Client: The target is the polymerase beta nucleotidyltransferase domain-containing protein from Heyndrickxia coagulans: MRREIIAFLKEKIDPDFIIVRFVCKRYARPDSDVDIAFYKEGGILAPYECFLFAQELADRLNKDVDLIDLNQAPTVFQAQIFATGIVMDMKNENALNVKRMLAYRLYAKLNEERA

The starting nanobody is: QVQLQESGGGLVQAGGSLRLSCAASGGTFDINYMAWFRQAPGKAREFAAGILVNNGGTDYEDSVKGRFTISRDNAKNTMYLQMNSLKPEDTAVYYCAAILPGRDVFVPLDGLAPYWGKGTQVTVSS

This is the structural model for those sequences.
């Protein structure tokens, strides 16, 4: 599974890093979702491309897949992905650290205002 | 139930130095990120410096770069802020914050709420 996700995304997007989290829904039906987040400096995937790639991954993995472009995700969702996901691949650790720290500091600022 | 305790604030002359500490205690948690924020009178609380717990990566607000150094002692669960070349505009209440991982993927952000300390006053005189 891990190697197939990395290979697919490297071919289609060539992201700077990939974060995956496995989601288990227990309240209605037992099933699993896979959230696959990626980051590409300067790149934004067209919405229809992101949808098609997610469907192709779902078929290959035999799982429900949500493919997330971190450049377009809200700050709150970015912080959640970074805090709960597993880094599957990265070109360099510095790019990941910069984006992760930014997401965390913006999330902390937002929560200060709500408290 | 993480508790954050700041210390090391006080009065110092411009050009002087202070070292702030933030000790984390209570519960067993994986802390992802710790940071210092500061709030000058009549202003919003603003980011000053942050550190990633797992690898020591650091981030600084531009006006403190080169003067402030954030560090962490993992064995003591304590974060430090070394503040050098202090200026009157550094006068503020300094708050420690910690971000923990989320616990429940179906309830967004329940486990991500930052824990805040009560703050420590730093006053820099001309």
């Amino acid at each position: 599974m891990r190697r197939e996700i990395i290979a697919f995304l490297k071919e289609k997007i060539d992201p700077d890093f990939i974060i995956v989290r496995f989601v288990c829904k227990r309240y209605a039906r037992p099933d699993s979702d896979v959230d696959i987040a990626f980051y590409k400096e300067g790149g934004i995937l067209a919405p229809y491309e992101c949808f098609l790639f997610a469907q192709e991954l779902a078929d290959r993995l035999n799982k429900d897949v949500d493919l997330i472009d971190l450049n377009q995700a809200p700050t709150v969702f970015q912080a959640q992905i970074f805090a709960t996901g597993i880094v599957m691949d990265m070109k360099n650790e510095n790019a990941l650290n910069v984006k992760r720290m930014l997401a965390y500091r913006l999330y902390a600022k937002l929560n200060e205002e709500r408290a | 139930q993480v508790q954050l305790q700041e210390s090391g604030g006080g009065l110092v002359q411009a050009g002087g130095s202070l070292r702030l500490s933030c000790a984390a205690s209570g519960g067993t948690f994986d802390i992802n990120y710790m940071a210092w924020f500061r709030q000058a009178p009549g202003k919003a609380r603003e980011f000053a410096a942050g550190i990633l717990v797992n690898n020591g990566g650091t981030d600084y607000e531009d006006s403190v770069k080169g003067r402030f150094t954030i560090s962490r002692d993992n064995a003591k669960n304590t974060m430090y802020l070394q503040m050098n070349s202090l200026k009157p505009e550094d006068t503020a209440v300094y708050y420690c914050a910690a971000i923990l991982p989320g616990r429940d993927v179906f309830v967004p952000l329940d486990g991500l709420a930052p824990y805040w300390g009560k703050g420590t006053q730093v006053t820099v005189s001309s």

How does it sit?

Consultant: All structures and outcomes here are computed, not measured. Numbering runs sequentially along each chain, without an antibody scheme.

The binder mainly covers the target helix spanning Asn97 to Glu112. Its Tyr33 and Leu52 lie against target Met101 and Tyr104, its Asp59 pairs with target Arg105, and CDR3 gathers around target Tyr107. This design is our first reference.

Client: What does I99Y/V105I/P114A do in CDR3?

Consultant: The modelled interface deteriorates sharply, leaving no reliable pose. Binder Ile99 and Pro114 originally touch target Tyr107, and Val105 meets target Val23. Crowding at 99 or lost contact at 114 could be responsible.

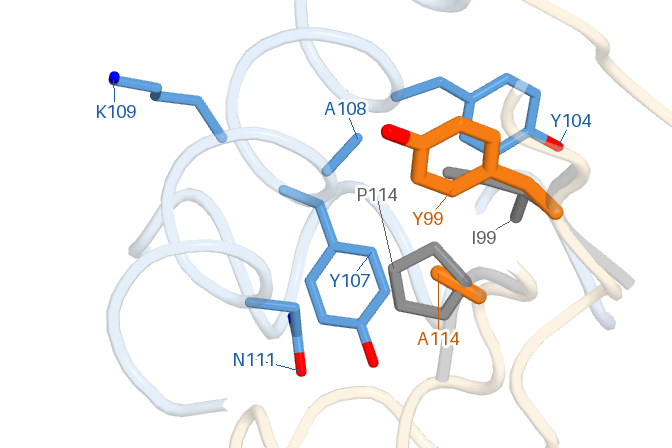
I99Y/P114A overlaid on the earlier pose near target Tyr104 and Tyr107, with old side chains gray, new ones orange and target residues blue. Dashes in these pictures mark polar contacts in a single prediction; the text follows the consensus of the predictions, so the two can differ.

Client: And G102V/L109N, also in CDR3?

Consultant: The modelled interface improves, making this the reference. The contacts don't explain why: Val102 has no steady partner, and Asn109 only grazes target Gln80, which leucine lay against. Binder Pro108 gains target Tyr27, while binder Arg45 loses its packing against target Glu112.

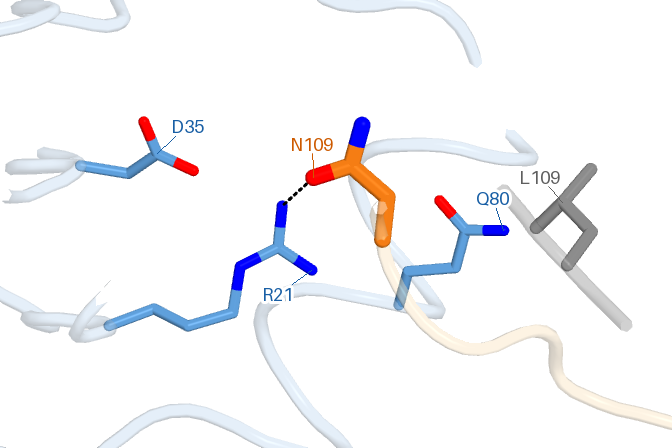
L109N near target Arg21, Asp35 and Gln80, with the old binder overlaid on the new pose.

Client: How about L52N/G57F/V107L?

Consultant: A large deterioration of the modelled interface follows, with no dependable pose. Binder Gly57 and Val107 contribute little contact, but Leu52 in CDR2 nestles among target Asn97, Arg100, Met101 and Tyr104. Polar asparagine may suit that patch poorly.

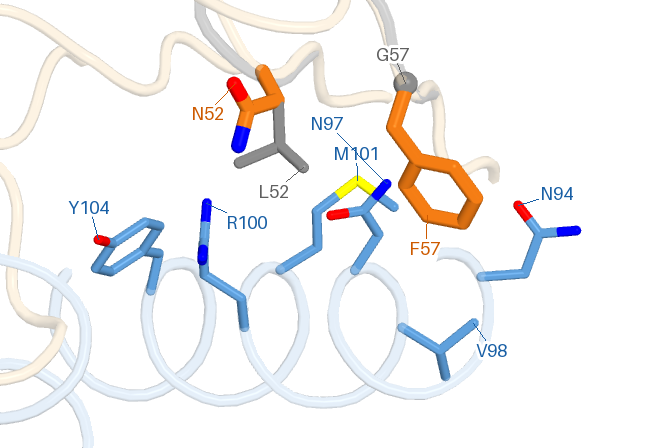
L52N/G57F overlaid on the earlier pose near target Asn97, Met101 and Tyr104.

Client: What about L52T/V105Y/N109A?

Consultant: The modelled interface deteriorates badly, and its geometry is uncertain. Threonine may be too short to replace Leu52. Tyrosine might also disturb binder Val105's backbone hydrogen bond to target Tyr27, whereas Asn109 has little contact to lose.

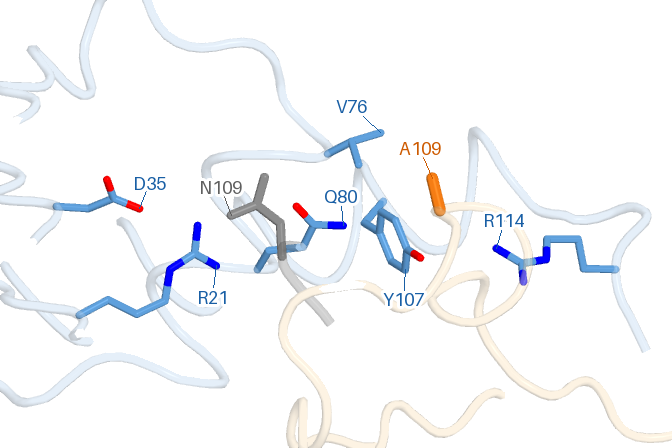
N109A overlaid on the earlier pose near target Arg21, Asp35 and Gln80.

Client: Suppose the step is G57L/D59P/Y115N.

Consultant: The modelled interface deteriorates severely, without a credible pose. Binder Gly57 and Tyr115 are marginal, but Asp59 touches target Met101 and forms a salt bridge with Arg105. Proline removes that charge and may distort the backbone.

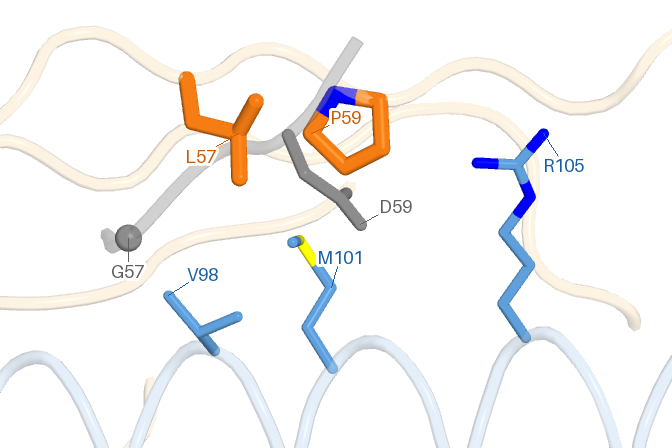
D59P/G57L beside target Val98, Met101 and Arg105.

Client: What happens with N32R/L112I/P114M?

Consultant: The modelled interface improves, and all three enter the reference. In CDR1, Arg32 trades asparagine's hydrogen bond to target Tyr104 for one to the Ala83 backbone, while still touching Tyr104. Ile112 keeps leucine's nonpolar contacts but loses a backbone hydrogen bond to target Tyr107. Met114 adds target Ala108 to Tyr107 and Asn111. The longer side chains at 32 and 114 may outweigh binder Tyr33 losing target Met101 and Arg105.

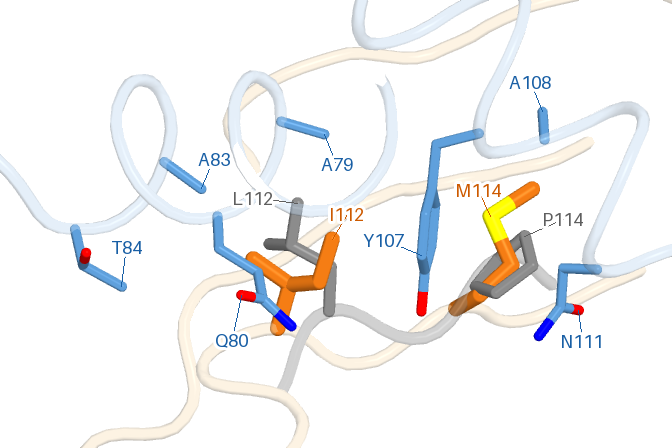
L112I/P114M near target Ala79, Tyr107, Ala108 and Asn111.

Client: And Y33H/N54Y/D59S?

Consultant: The modelled interface deteriorates greatly, and no pose is trustworthy. Serine forfeits the salt bridge to target Arg105, and histidine offers target Tyr104 a smaller, more polar ring. Tyr54 adds bulk where asparagine merely brushed target Arg100. Any could contribute.

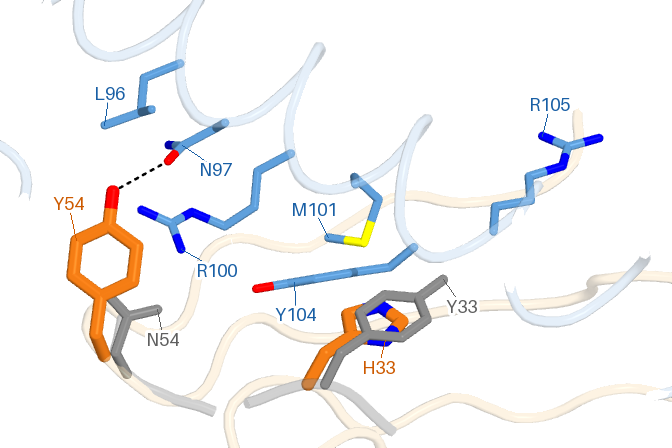
Y33H/N54Y near target Arg100, Met101 and Tyr104.

Client: Where does R32Y/L52Y/T58V lead?

Consultant: To a steep deterioration of the modelled interface, with the placement unresolved. Tyr32 may not reproduce arginine's bond to target Ala83, and Tyr52 may be too bulky for leucine's niche. Binder Thr58 only skims target Met101.

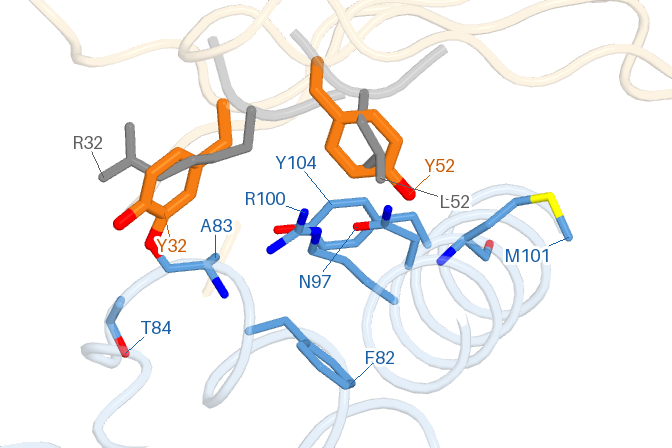
L52Y/R32Y near target Ala83, Met101 and Tyr104.

Client: What comes of Y33F/G57F/D110L?

Consultant: The modelled interface improves, so this becomes the reference. Phe33 keeps target Tyr104 and regains Met101. Phe57 covers target Asn97, Val98 and Met101, which glycine hardly reached, while Leu110 loses a backbone hydrogen bond to target Gln80. Burying more nonpolar surface around Met101 plausibly helps. G57F also appeared alongside L52N/V107L, so that setback probably involved its companions.

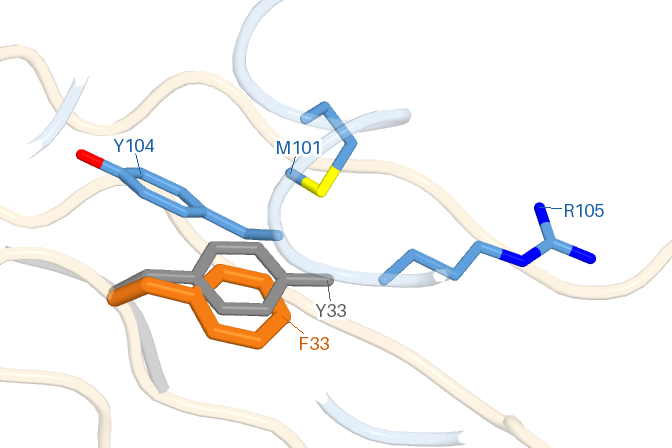
Y33F beside target Met101, Tyr104 and Arg105.

Client: How does I99L/G111E fare?

Consultant: The modelled interface is essentially unchanged, so the reference stays. Leu99 preserves contact with target Tyr104 and Tyr107, as suits a similar hydrophobic side chain. Glu111, like the glycine, remains peripheral near target Thr84.

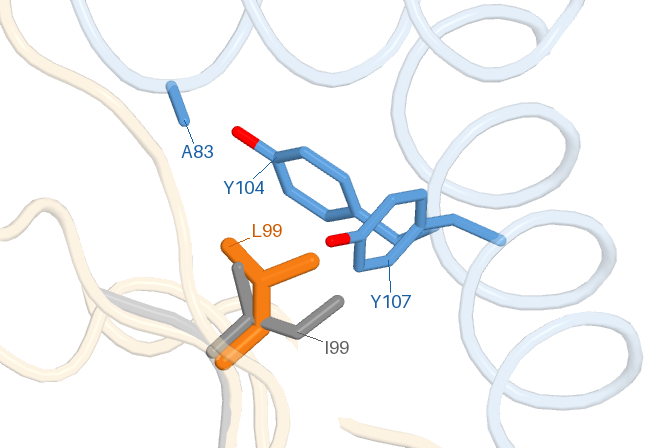
I99L near target Ala83, Tyr104 and Tyr107.

Client: And F106V/L110T?

Consultant: The modelled interface holds level, and neither change is kept. Val106 gives up a faint contact with target Tyr27, while Thr110 shifts from the edge of target Gln80 onto Arg21 and Val23. This stretch of CDR3 seems tolerant.

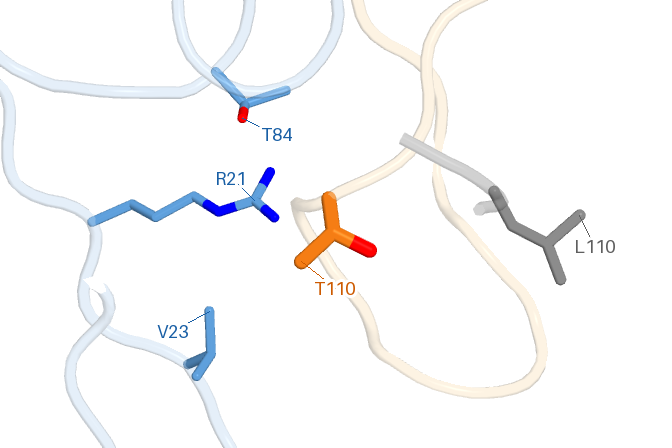
L110T near target Arg21, Val23 and Thr84, with the old binder overlaid on the new pose.

Client: What about I51P/N55K/F57Y in CDR2?

Consultant: The modelled interface deteriorates substantially. Lys55 loses asparagine's hydrogen bond to target Asn97 and brings positive charge near target Arg100, a likely repulsion. Tyr57 retains phenylalanine's partners, and Pro51 stays marginal but could strain the backbone.

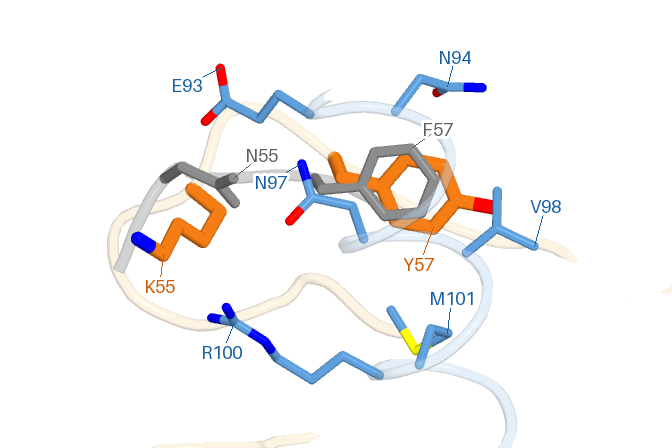
F57Y/N55K near target Asn97, Val98, Arg100 and Met101.

Client: Consider I99P/N109R/L110F.

Consultant: The modelled interface deteriorates despite new contacts. Arg109 forms salt bridges with target Asp31 and Asp35, Phe110 reaches target Thr84, and Pro99 still meets both target tyrosines. However, Arg109 approaches the like-charged target Arg21, and binder Arg32 and Trp116 lose their holds on target Tyr104 and Asn111, respectively. Those costs may dominate.

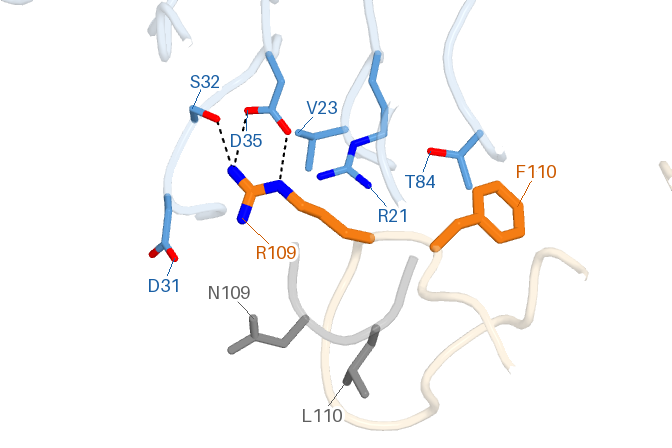
N109R/L110F near target Arg21, Asp31 and Asp35, with the old binder overlaid on the new pose.

Client: What does F33G/L52D/P108E give?

Consultant: A deterioration of the modelled interface. Gly33 surrenders nearly all contact with target Met101 and Tyr104, and Asp52 exchanges leucine's broad packing for a salt bridge to target Arg100. Glu108 just brushes target Cys24. The charge pair apparently cannot repay the lost nonpolar contact.

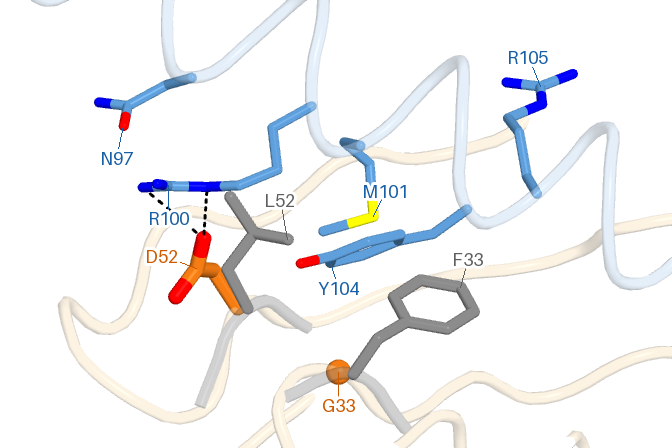
L52D/F33G near target Arg100, Met101 and Tyr104.

Client: And I99N/P101Y/F106V?

Consultant: Here the modelled interface deteriorates. Asn99 keeps target Tyr104 but loses Tyr107, Tyr101 settles against target Thr84, and binder Glu61 loses its salt bridge to target Arg105. F106V was tolerated alongside L110T, so the other two changes are likelier causes.

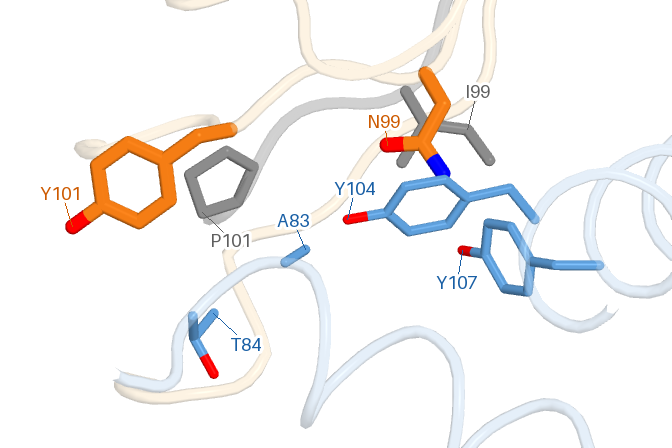
I99N/P101Y near target Thr84, Tyr104 and Tyr107.

Client: How about F33P/T58S/F106W?

Consultant: The modelled interface deteriorates relative to the reference. Pro33 touches target Tyr104 but misses Met101, suggesting that phenylalanine's reach matters. Ser58 and Trp106 make little or no contact, much like the residues they replace.

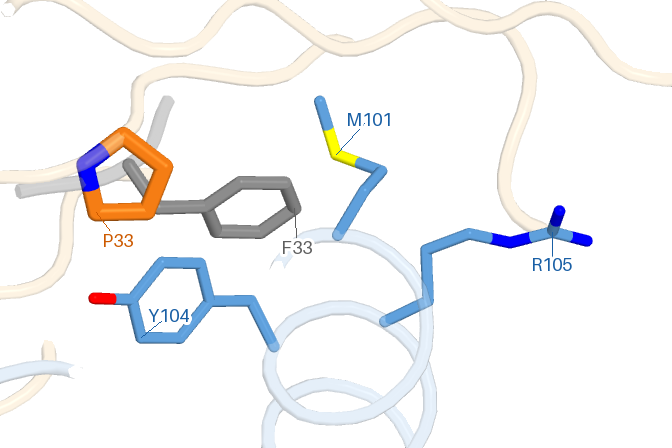
F33P beside target Met101, Tyr104 and Arg105.

Client: What happens with V105T/L110N/M114F?

Consultant: The modelled interface shows no real change, and the reference stands. Phe114 meets target Tyr107, Ala108 and Asn111 just as methionine does, while Thr105 and Asn110 remain at the fringe.

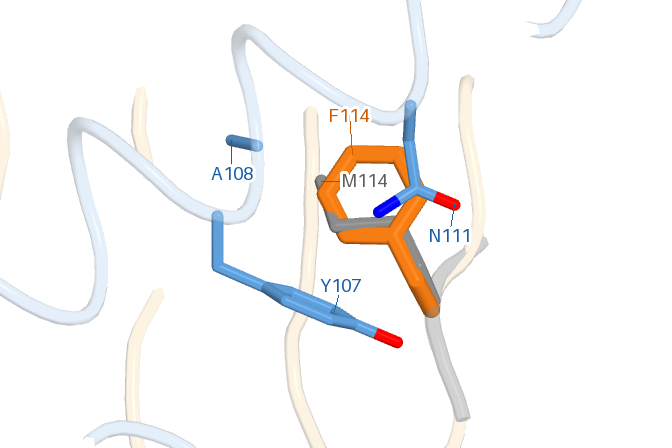
M114F near target Tyr107, Ala108 and Asn111.

Client: Which design is best overall?

Consultant: The one combining G102V/L109N, N32R/L112I/P114M and Y33F/G57F/D110L. Its modelled interface is confidently placed and greatly improved over the start.

Its sequence is: QVQLQESGGGLVQAGGSLRLSCAASGGTFDIRFMAWFRQAPGKAREFAAGILVNNGFTDYEDSVKGRFTISRDNAKNTMYLQMNSLKPEDTAVYYCAAILPVRDVFVPNLGIAMYWGKGTQVTVSS

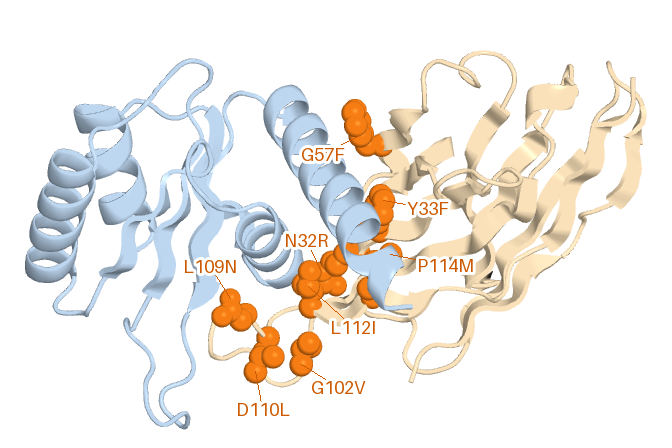
The final complex, with the target pale blue, the binder pale orange and side chains differing from the start as orange spheres.

Client: What does this target want from a binder?

Consultant: Every step combines changes, so individual roles are inferred. The predictions favor nonpolar cover along the target helix: phenylalanine at binder 33 and 57 and leucine at 52 around target Met101, then isoleucine or leucine at 99, isoleucine at 112 and methionine or phenylalanine at 114 around target Tyr107.

They also favor matched polar partners: binder Arg32 for the target Ala83 backbone, Asn55 for target Asn97, and Asp59 and Glu61 for target Arg105. Binder positions 105, 106 and 110 look more permissive.

The predictions argue against small or polar replacements at 33, polar or bulky ones at 52, and losing the acid at 59. They also disfavor positive charge beside target Arg100, and new peripheral salt bridges that come at the expense of the central contacts.